How does a binder cover a surface that mixes oily aromatic rings with charged side chains, spread over helices and a strand? Nonpolar groups favor burial, while charged groups need partners to make up for the water they lose. That is the problem here for a 119-residue nanobody directed at a Burkholderia RelE/ParE family toxin, from a type II toxin-antitoxin system. Every structure and change in binding below is computed, not measured.

Target sequence: MRTVAYEIHFFSEQVEAGVFALPKTLTARFFAIADRMEQYGPNLGEPHTRPMGDGLYEMRLKGLEGIARVFYCAAVDRRIVMLHCFVKKTQKTPRKELETARRRLKEIRYGNL

Starting nanobody: EVQLVESGGGLVQAGGSLRLFCAASGFTVFDHVTAWLRQAPGKRREWVALISPRGNTYYAKSVKDRFTISRDNAKNTVSLQMNSLKPEDTAIYFCAKAIFLNLFKFDSWGQGTQVTVSS

Modelled complex:
């Protein structure tokens, strides 16, 4: 058993499947960053992660196949919950992706997750 | 019922190679994150290699570039090719299934297979 600082969770089966459906070098980057988050917490700093305010964070994945983003949050009991994953087509994050992540954040805060 | 059975362990000299096998039942290895863990004498169990449902792999720094995790869907097996073995790799090796929706947490593993690397 590793020394537990944080636990890495997925919001749902769909979020988990979305992360694992990423192209291979992007998924490899996800595992590497998540391993560090397990040890050091949700804010690893630029260029890998950044806080988005209100408890929301953004993980940045860059690889041979392009760029993806994963929105996540810190939750009670040292949990880090992956909320939403998408492949980035432009420099600007589409509003609907951020809205999805913020809605799921509220569910974590007010729901049974 | 989930079952994992490890095999292929043994005694090998430093610098040598060994291949471990894991037969899984009660779940499909392509649908879950699966891993090889190891436990050395007096130490806690640690993961050494992970493979995602899509086949992406991740390795602990201590074994990167020496170990390779792979799967066989037809046989529902997971394998670990271990090259350039060192005495520090001596441990009981376990094949494991990750907990649903958790990363790096495991709820099932076999009885393990002993790997002993002599100097």
């Amino acid at each position: 058993m590793r020394t537990v600082a944080y636990e890495i969770h997925f919001f749902s089966e769909q979020v988990e499947a979305g992360v694992f459906a990423l192209p291979k070098t992007l998924t490899a980057r996800f595992f590497a960053i998540a391993d560090r988050m397990e040890q050091y917490g949700p804010n690893l700093g630029e260029p890998h992660t950044r806080p988005m305010g209100d408890g929301l964070y953004e993980m940045r994945l860059k690889g041979l196949e392009g760029i993806a983003r994963v929105f996540y949050c810190a939750a009670v009991d040292r949990r880090i919950v992956m909320l939403h994953c998408f492949v980035k087509k432009t420099q600007k994050t589409p509003r609907k992706e951020l809205e999805t992540a913020r809605r799921r954040l509220k569910e974590i805060r007010y729901g049974n997750l | 019922e989930v079952q994992l059975v490890e095999s292929g362990g043994g005694l090998v000299q430093a610098g040598g190679s060994l291949r471990l096998f894991c037969a899984a039942s009660g779940f499909t290895v392509f649908d879950h994150v699966t891993a090889w863990l190891r436990q050395a004498p007096g130490k806690r169990r640690e993961w050494v290699a992970l493979i995602s449902p899509r086949g992406n792999t991740y390795y602990a720094k201590s074994v990167k570039d020496r170990f390779t995790i792979s799967r066989d869907n037809a046989k529902n097996t997971v394998s670990l090719q271990m090259n350039s073995l060192k005495p520090e790799d001596t441990a009981i090796y376990f094949c494991a299934k990750a907990i649903f929706l958790n990363l790096f947490k495991f709820d099932s593993w076999g009885q393990g297979t002993q790997v002993t690397v002599s100097s």

Numbering runs sequentially along each chain, not by an antibody scheme. Each step mutates the binder and is compared with the working design, the best so far.

Q: Say we engineer V to L at position 33, in CDR1. Gain, loss, or no real change?

A: A large predicted gain, and L33 is kept. The contacts do not readily explain it: V33 rests against target F20, while L33 only grazes it. The longer side chain may act indirectly, since binder L103 now reaches target F20 and binder F104 trades target F31 for I8.

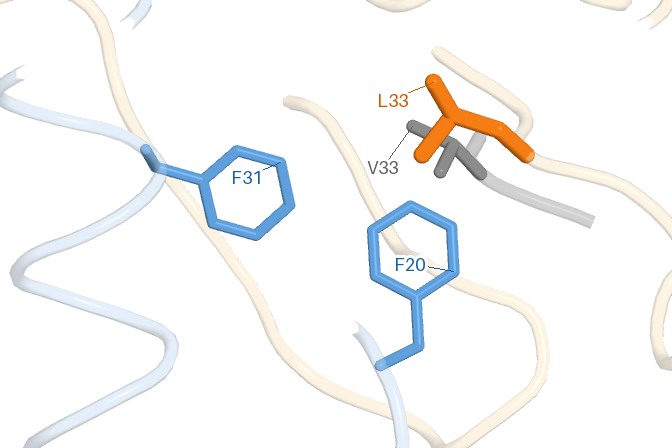
V to L at position 33 near target F20 and F31, with the old side chain gray, the new orange and target residues blue. Here and below, any dashes link polar atoms that lie close in one sampled model; only those that persist from model to model count as bonds in the text.

Q: Up, down, or flat: how do A to Q at position 98 and N to R at position 102 affect binding?

A: Up, by prediction, and both CDR3 mutations are kept. A98 had no steady partner, whereas Q98 hydrogen-bonds to target E16. N102 only skimmed the surface, whereas R102 lies against target H9 and forms a salt bridge with E7, as binder K105 now does too. Pairing these acids probably helps, though neither mutation is tested alone.

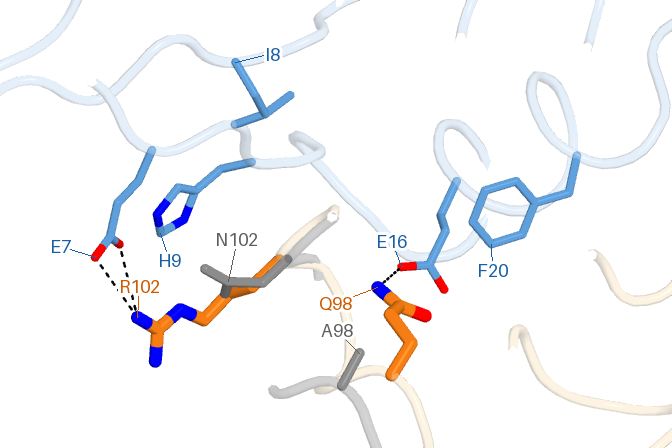
A to Q at position 98 and N to R at position 102, near target E7, H9 and E16.

Q: Any benefit from S to N at position 52, in CDR2, with F to L at position 104, in CDR3?

A: None; the pair is a large predicted liability. Position 52 makes little contact either way. F104 lay along target A34, D35 and E38, but L104 meets F31 instead, and the binder shifts. The ring may help seat it on that helix.

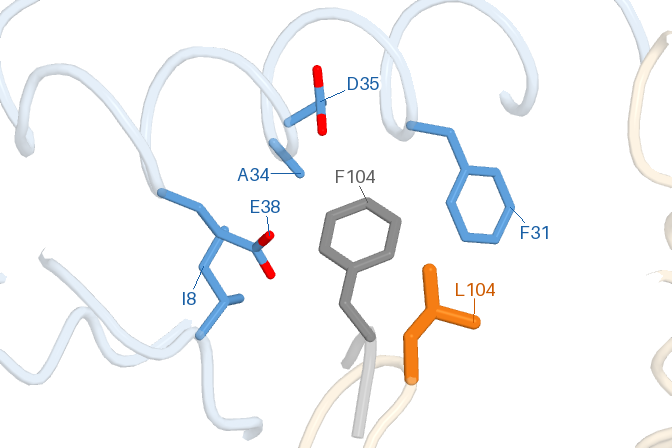
F to L at position 104, near target F31, A34, D35 and E38.

Q: Does a variant with R to I at position 54, N to Y at position 56 and L to Y at position 103 outperform the working design?

A: No, it is predicted to fall far short. In CDR2, I54 loses the hydrogen bond to the target A21 backbone, and Y56 gives up target K24 and T27. In CDR3, Y103 reaches target A34 and E38 but leaves F20. Its hydroxyl may suit this oily patch poorly, but any of the three could be responsible.

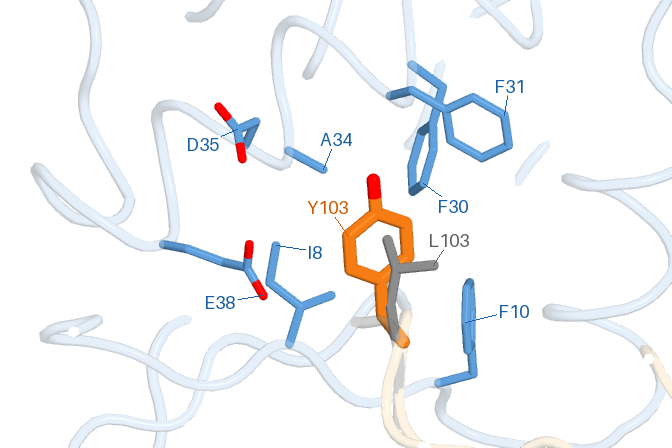
L to Y at position 103, near target I8, F10, F30 and F31.

Q: Suppose we make L to K at position 101 and R to N at position 102. Gain, loss, or neither?

A: A predicted loss. K101 retains the backbone hydrogen bonds to target F10 and E16 but no longer nestles against E16. N102 replaces the salt bridge to target E7 with a hydrogen bond, and binder K105 loses its bridge too. Weaker charge pairing is a plausible contributor.

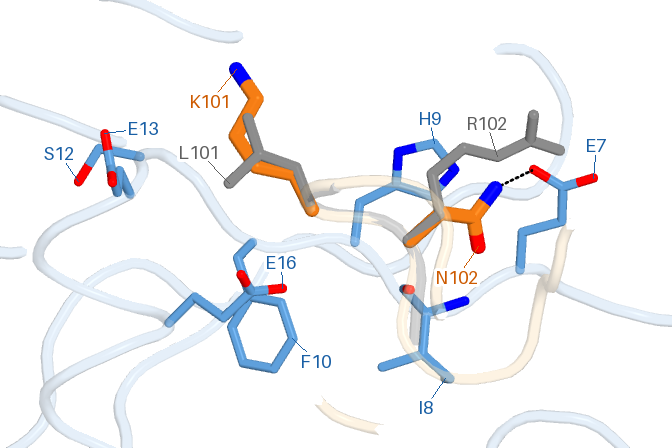
L to K at position 101 and R to N at position 102, near target E7, F10 and E16.

Q: Does Y to N at position 58, in CDR2, send binding up, down, or nowhere?

A: Far down, in the model. Y58 covers target F31, A32 and D35 and hydrogen-bonds to D35, while N58 keeps only F31. Binder L33 also loses target F31, and binder P53 loses target F20, so the cost may lie in a wider disturbance.

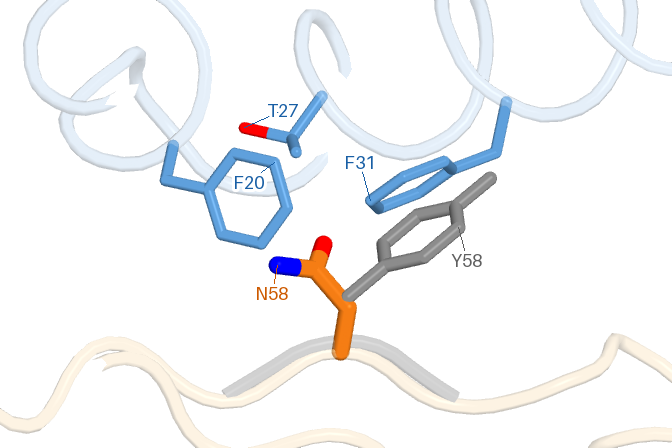
Y to N at position 58 near target F20, T27 and F31, with the old binder laid onto the new pose.

Q: Any binding benefit from F to S at position 30, in the binder's CDR1?

A: No predicted benefit, no harm. Neither side chain touches the target steadily, which probably explains why so different a residue is tolerated. The working design keeps its phenylalanine.

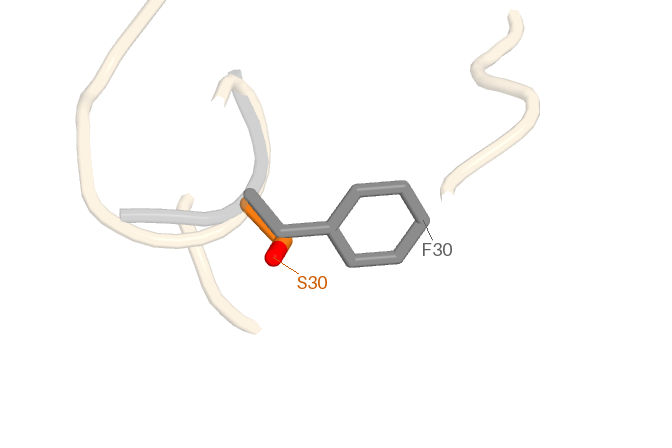
F to S at position 30, with no target residue close enough to draw.

Q: Do R to E at position 54 and L to F at position 103 together outperform the working design?

A: No, predicted binding is far weaker. E54 touches target F20 and A21 but lacks arginine's hydrogen bond to the A21 backbone. F103 keeps all of leucine's partners and adds target A34, yet binder L33 loses target F31 and binder L101 loses its bond to target E16. The ring may crowd the interface, though its effect cannot be separated from the charge reversal.

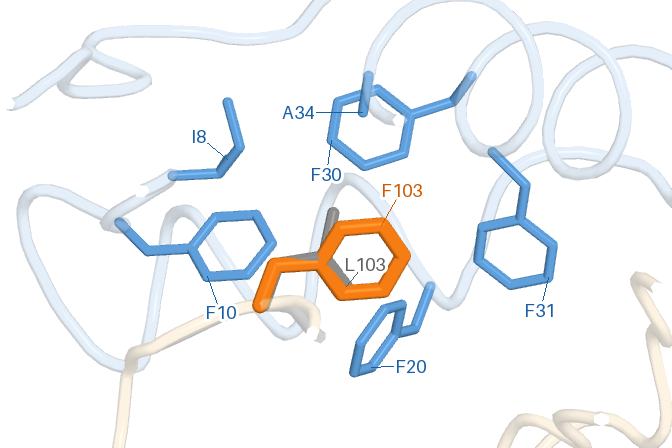
L to F at position 103, near target I8, F10, F20, F30 and F31.

Q: Say we introduce L to Y at position 33 and F to Y at position 100. Gain, loss, or no real change?

A: A large predicted loss. Y100, in CDR3, adds a hydrogen bond to target E13, but Y33 trades target F31 for E16 and the binder settles differently, rearranging its CDR2 contacts. Tyrosine may be too bulky at position 33.

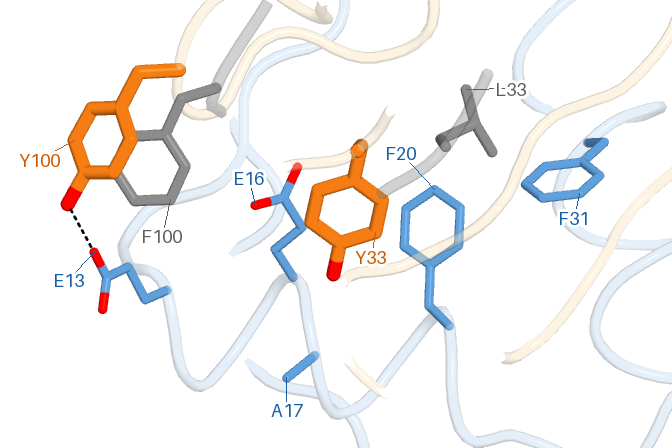
L to Y at position 33 and F to Y at position 100, near target E13, E16 and F20.

Q: Up, down, or flat for L to I at position 103?

A: Down, by prediction. I103 preserves the backbone hydrogen bond with target I8 and still touches I8, F10, F30 and F31, but misses F20. Binder L101 and K105 also lose their bonds to target E16 and E7, respectively. As the two side chains are isomers, shape is the likely cause: isoleucine branches nearer the backbone.

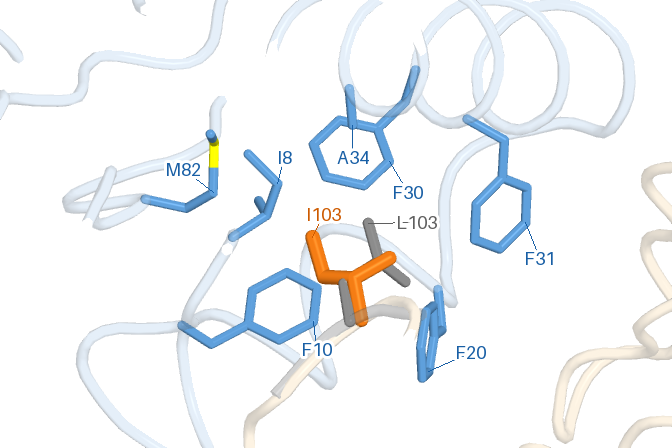
L to I at position 103, near target I8, F10, F20, F30 and F31.

Q: Any benefit from combining R to F at position 54, Q to N at position 98 and F to N at position 104?

A: None; the predicted penalty is large. The old residues hydrogen-bonded to target A21 and E16 and covered A34, D35 and E38. The variant cannot be placed reliably on the target, so there are no new contacts to interpret.

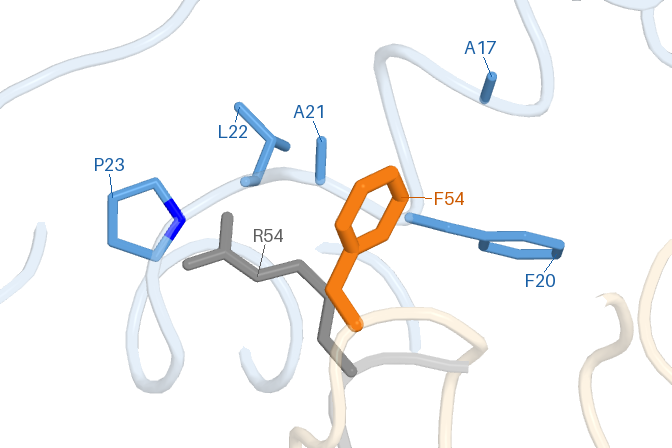
R to F at position 54, near target F20, A21 and L22.

Q: Does Y to G at position 58 outperform the working design?

A: No, predicted performance is on par, and Y58 stays. G58 merely brushes target F31, but binder W47 takes up a hydrogen bond to target D35, and binder N56 gains one to the target L22 backbone. These may compensate, suggesting that losing the ring does not by itself explain asparagine's result.

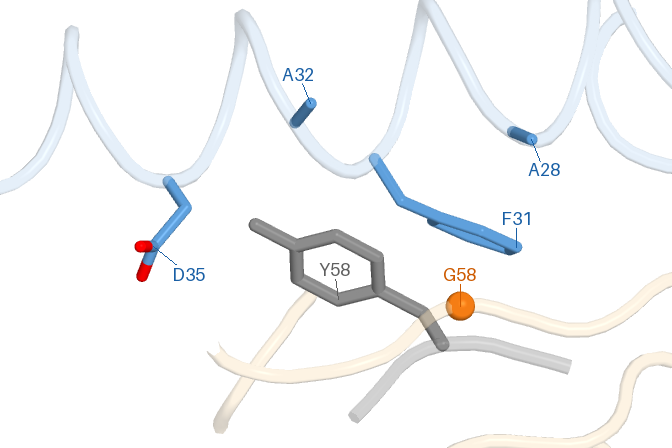
Y to G at position 58, near target F31, A32 and D35.

Q: Suppose we make N to Q at position 56. Gain, loss, or no real change?

A: No real change is predicted, and it is not kept. The longer Q56 still touches target K24 and T27 and adds A28 and F31, but gives up the hydrogen bond to T27. The effects may cancel.

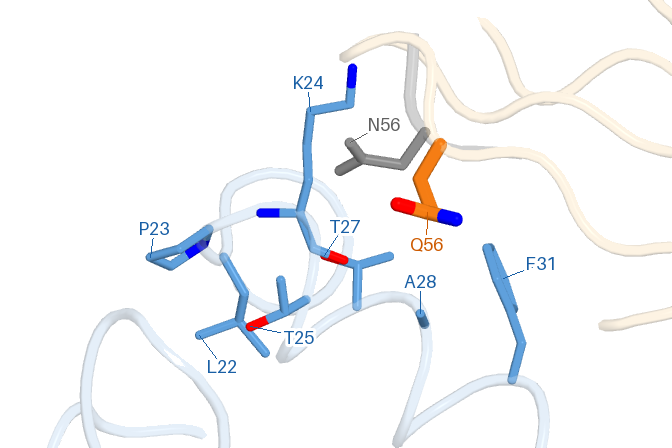
N to Q at position 56, near target K24, T27, A28 and F31.

Q: Up, down, or flat: what does R to K at position 54 do?

A: Flat, in the model, so R54 stays. Lysine likewise rests on target A21 and hydrogen-bonds to its backbone, so one long, positive donor apparently stands in for another.

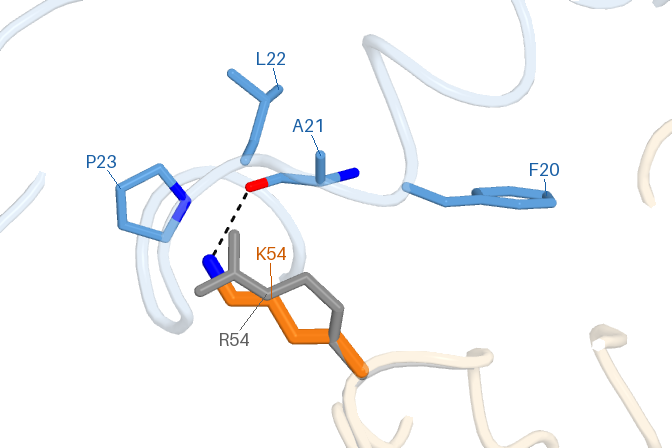
R to K at position 54, near target F20, A21 and L22.

Q: Any benefit from Q to R at position 98 with L to G at position 101?

A: None; predicted binding drops sharply. R98 turns the hydrogen bond with target E16 into a salt bridge and touches F20. G101 keeps its backbone bond to target F10 but loses S12 and E16. Glycine may loosen the loop, or arginine may displace its neighbors; either way, the new bridge is not enough.

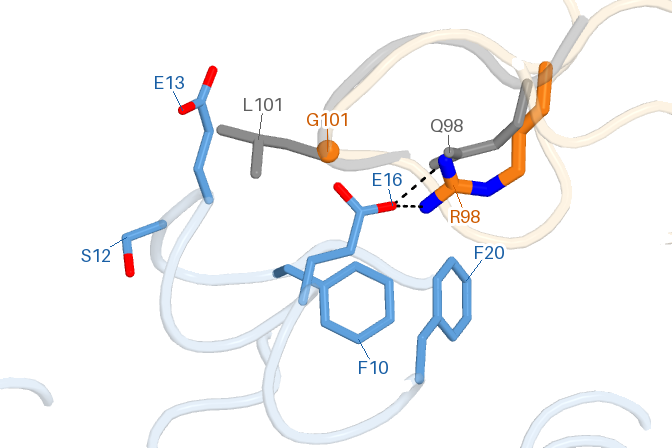
Q to R at position 98 and L to G at position 101, near target F10, S12 and E16.

Q: Does a variant with L to F at position 50, N to V at position 56 and F to P at position 100 outperform the working design?

A: Yes, it is predicted to, and all three are kept. In CDR2, F50 meets target F31 as leucine did, while V56 trades the hydrogen bond to target T27 for added contact with A28 and F31. P100 has only glancing contact with target E13, where phenylalanine rested, but may stiffen CDR3. Binder R54 also gains a backbone hydrogen bond to target K24. More nonpolar cover around F31 plausibly helps, but no single mutation can be credited.

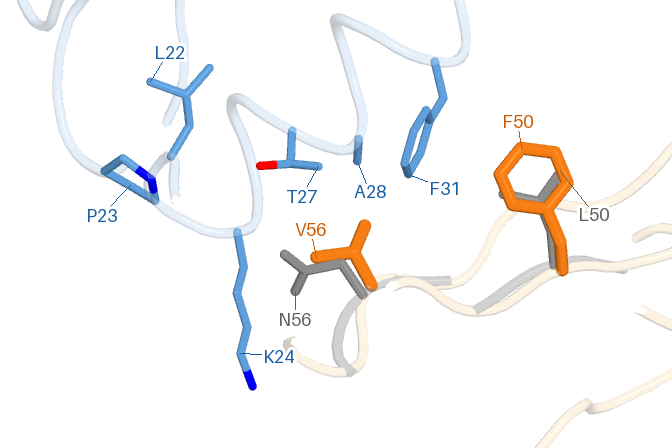
L to F at position 50 and N to V at position 56, near target K24, T27, A28 and F31.

Q: Say we engineer R to G at position 54 and K to R at position 105. Gain, loss, or neither?

A: Neither, by prediction, and the pair is not kept. G54 loses the hydrogen bonds to target A21 and K24. In CDR3, K105 simply touched target E7, whereas R105 forms salt bridges with E7 and E38. The mutations may offset each other, or both may matter little.

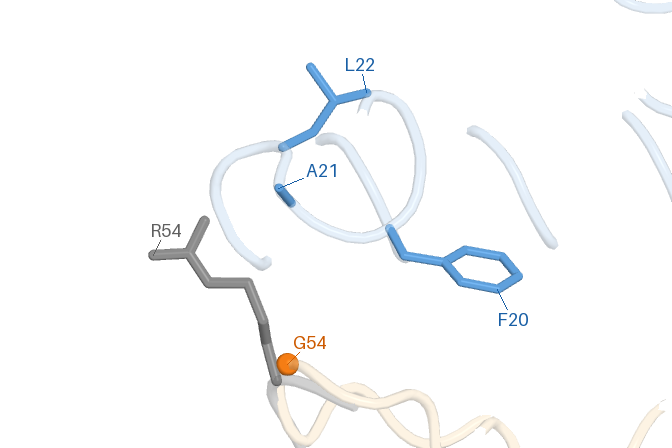
R to G at position 54, near target F20, A21 and L22.

Q: Is binding up, down, or flat after L to I at position 33?

A: Flat, as computed, and L33 stays. Both isomers lie against target F20 and F31, so branching seems less important here than at binder position 103.

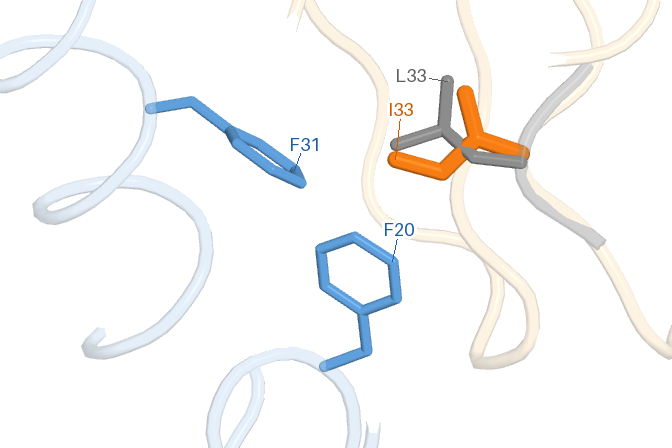
L to I at position 33, near target F20 and F31.

Q: Any binding benefit from Y to E at position 58?

A: None; it is a large predicted liability. Tyrosine's contacts with target F31, A32 and D35 vanish, and E58 finds no steady partner. Since glycine was tolerated in an earlier working design, the likelier trouble is a negative charge near target D35.

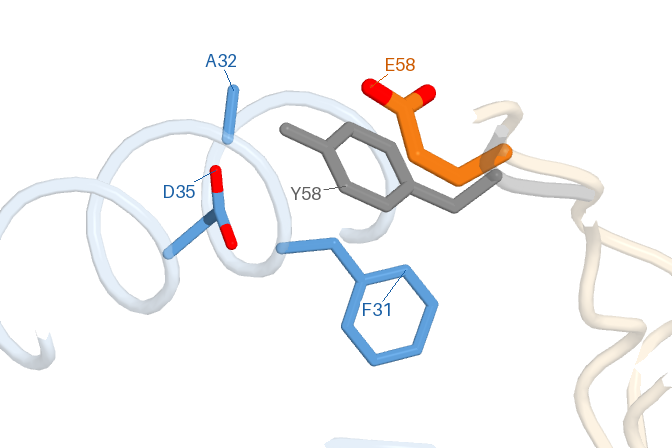
Y to E at position 58, near target F31, A32 and D35.

Q: Which design comes out best overall?

A: The one from step 16, carrying L33, F50, V56, Q98, P100 and R102. It is predicted to bind far better than the start, with a confidently modelled interface.

Final sequence: EVQLVESGGGLVQAGGSLRLFCAASGFTVFDHLTAWLRQAPGKRREWVAFISPRGVTYYAKSVKDRFTISRDNAKNTVSLQMNSLKPEDTAIYFCAKQIPLRLFKFDSWGQGTQVTVSS

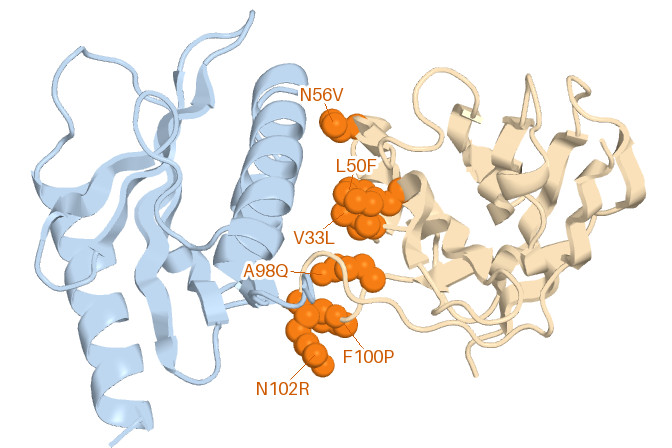
The whole final complex, with the target pale blue, the binder pale orange and side chains that differ from the start as orange spheres.

Q: What does this target want from a binder?

A: The predictions favor a CDR3 whose backbone pairs with target I8 and F10 through binder L103 and L101. Leucine at 103 fits among target F10, F20, F30 and F31 better than isoleucine does. Around it, they favor nonpolar binder side chains: leucine or isoleucine at 33, phenylalanine at 104, and F50 with V56, tested only alongside P100. Target E16 and E7 appear to suit a hydrogen-bond donor and a positive partner, supplied together by binder Q98 and R102. Position 54 accepts arginine or lysine, and 58 accepts tyrosine or glycine.

The predictions argue against asparagine or glutamate at 58. With less certainty, because these came in combinations, they also disfavor aromatic rings at 33 and 103, smaller residues at 104, and glycine or lysine at 101.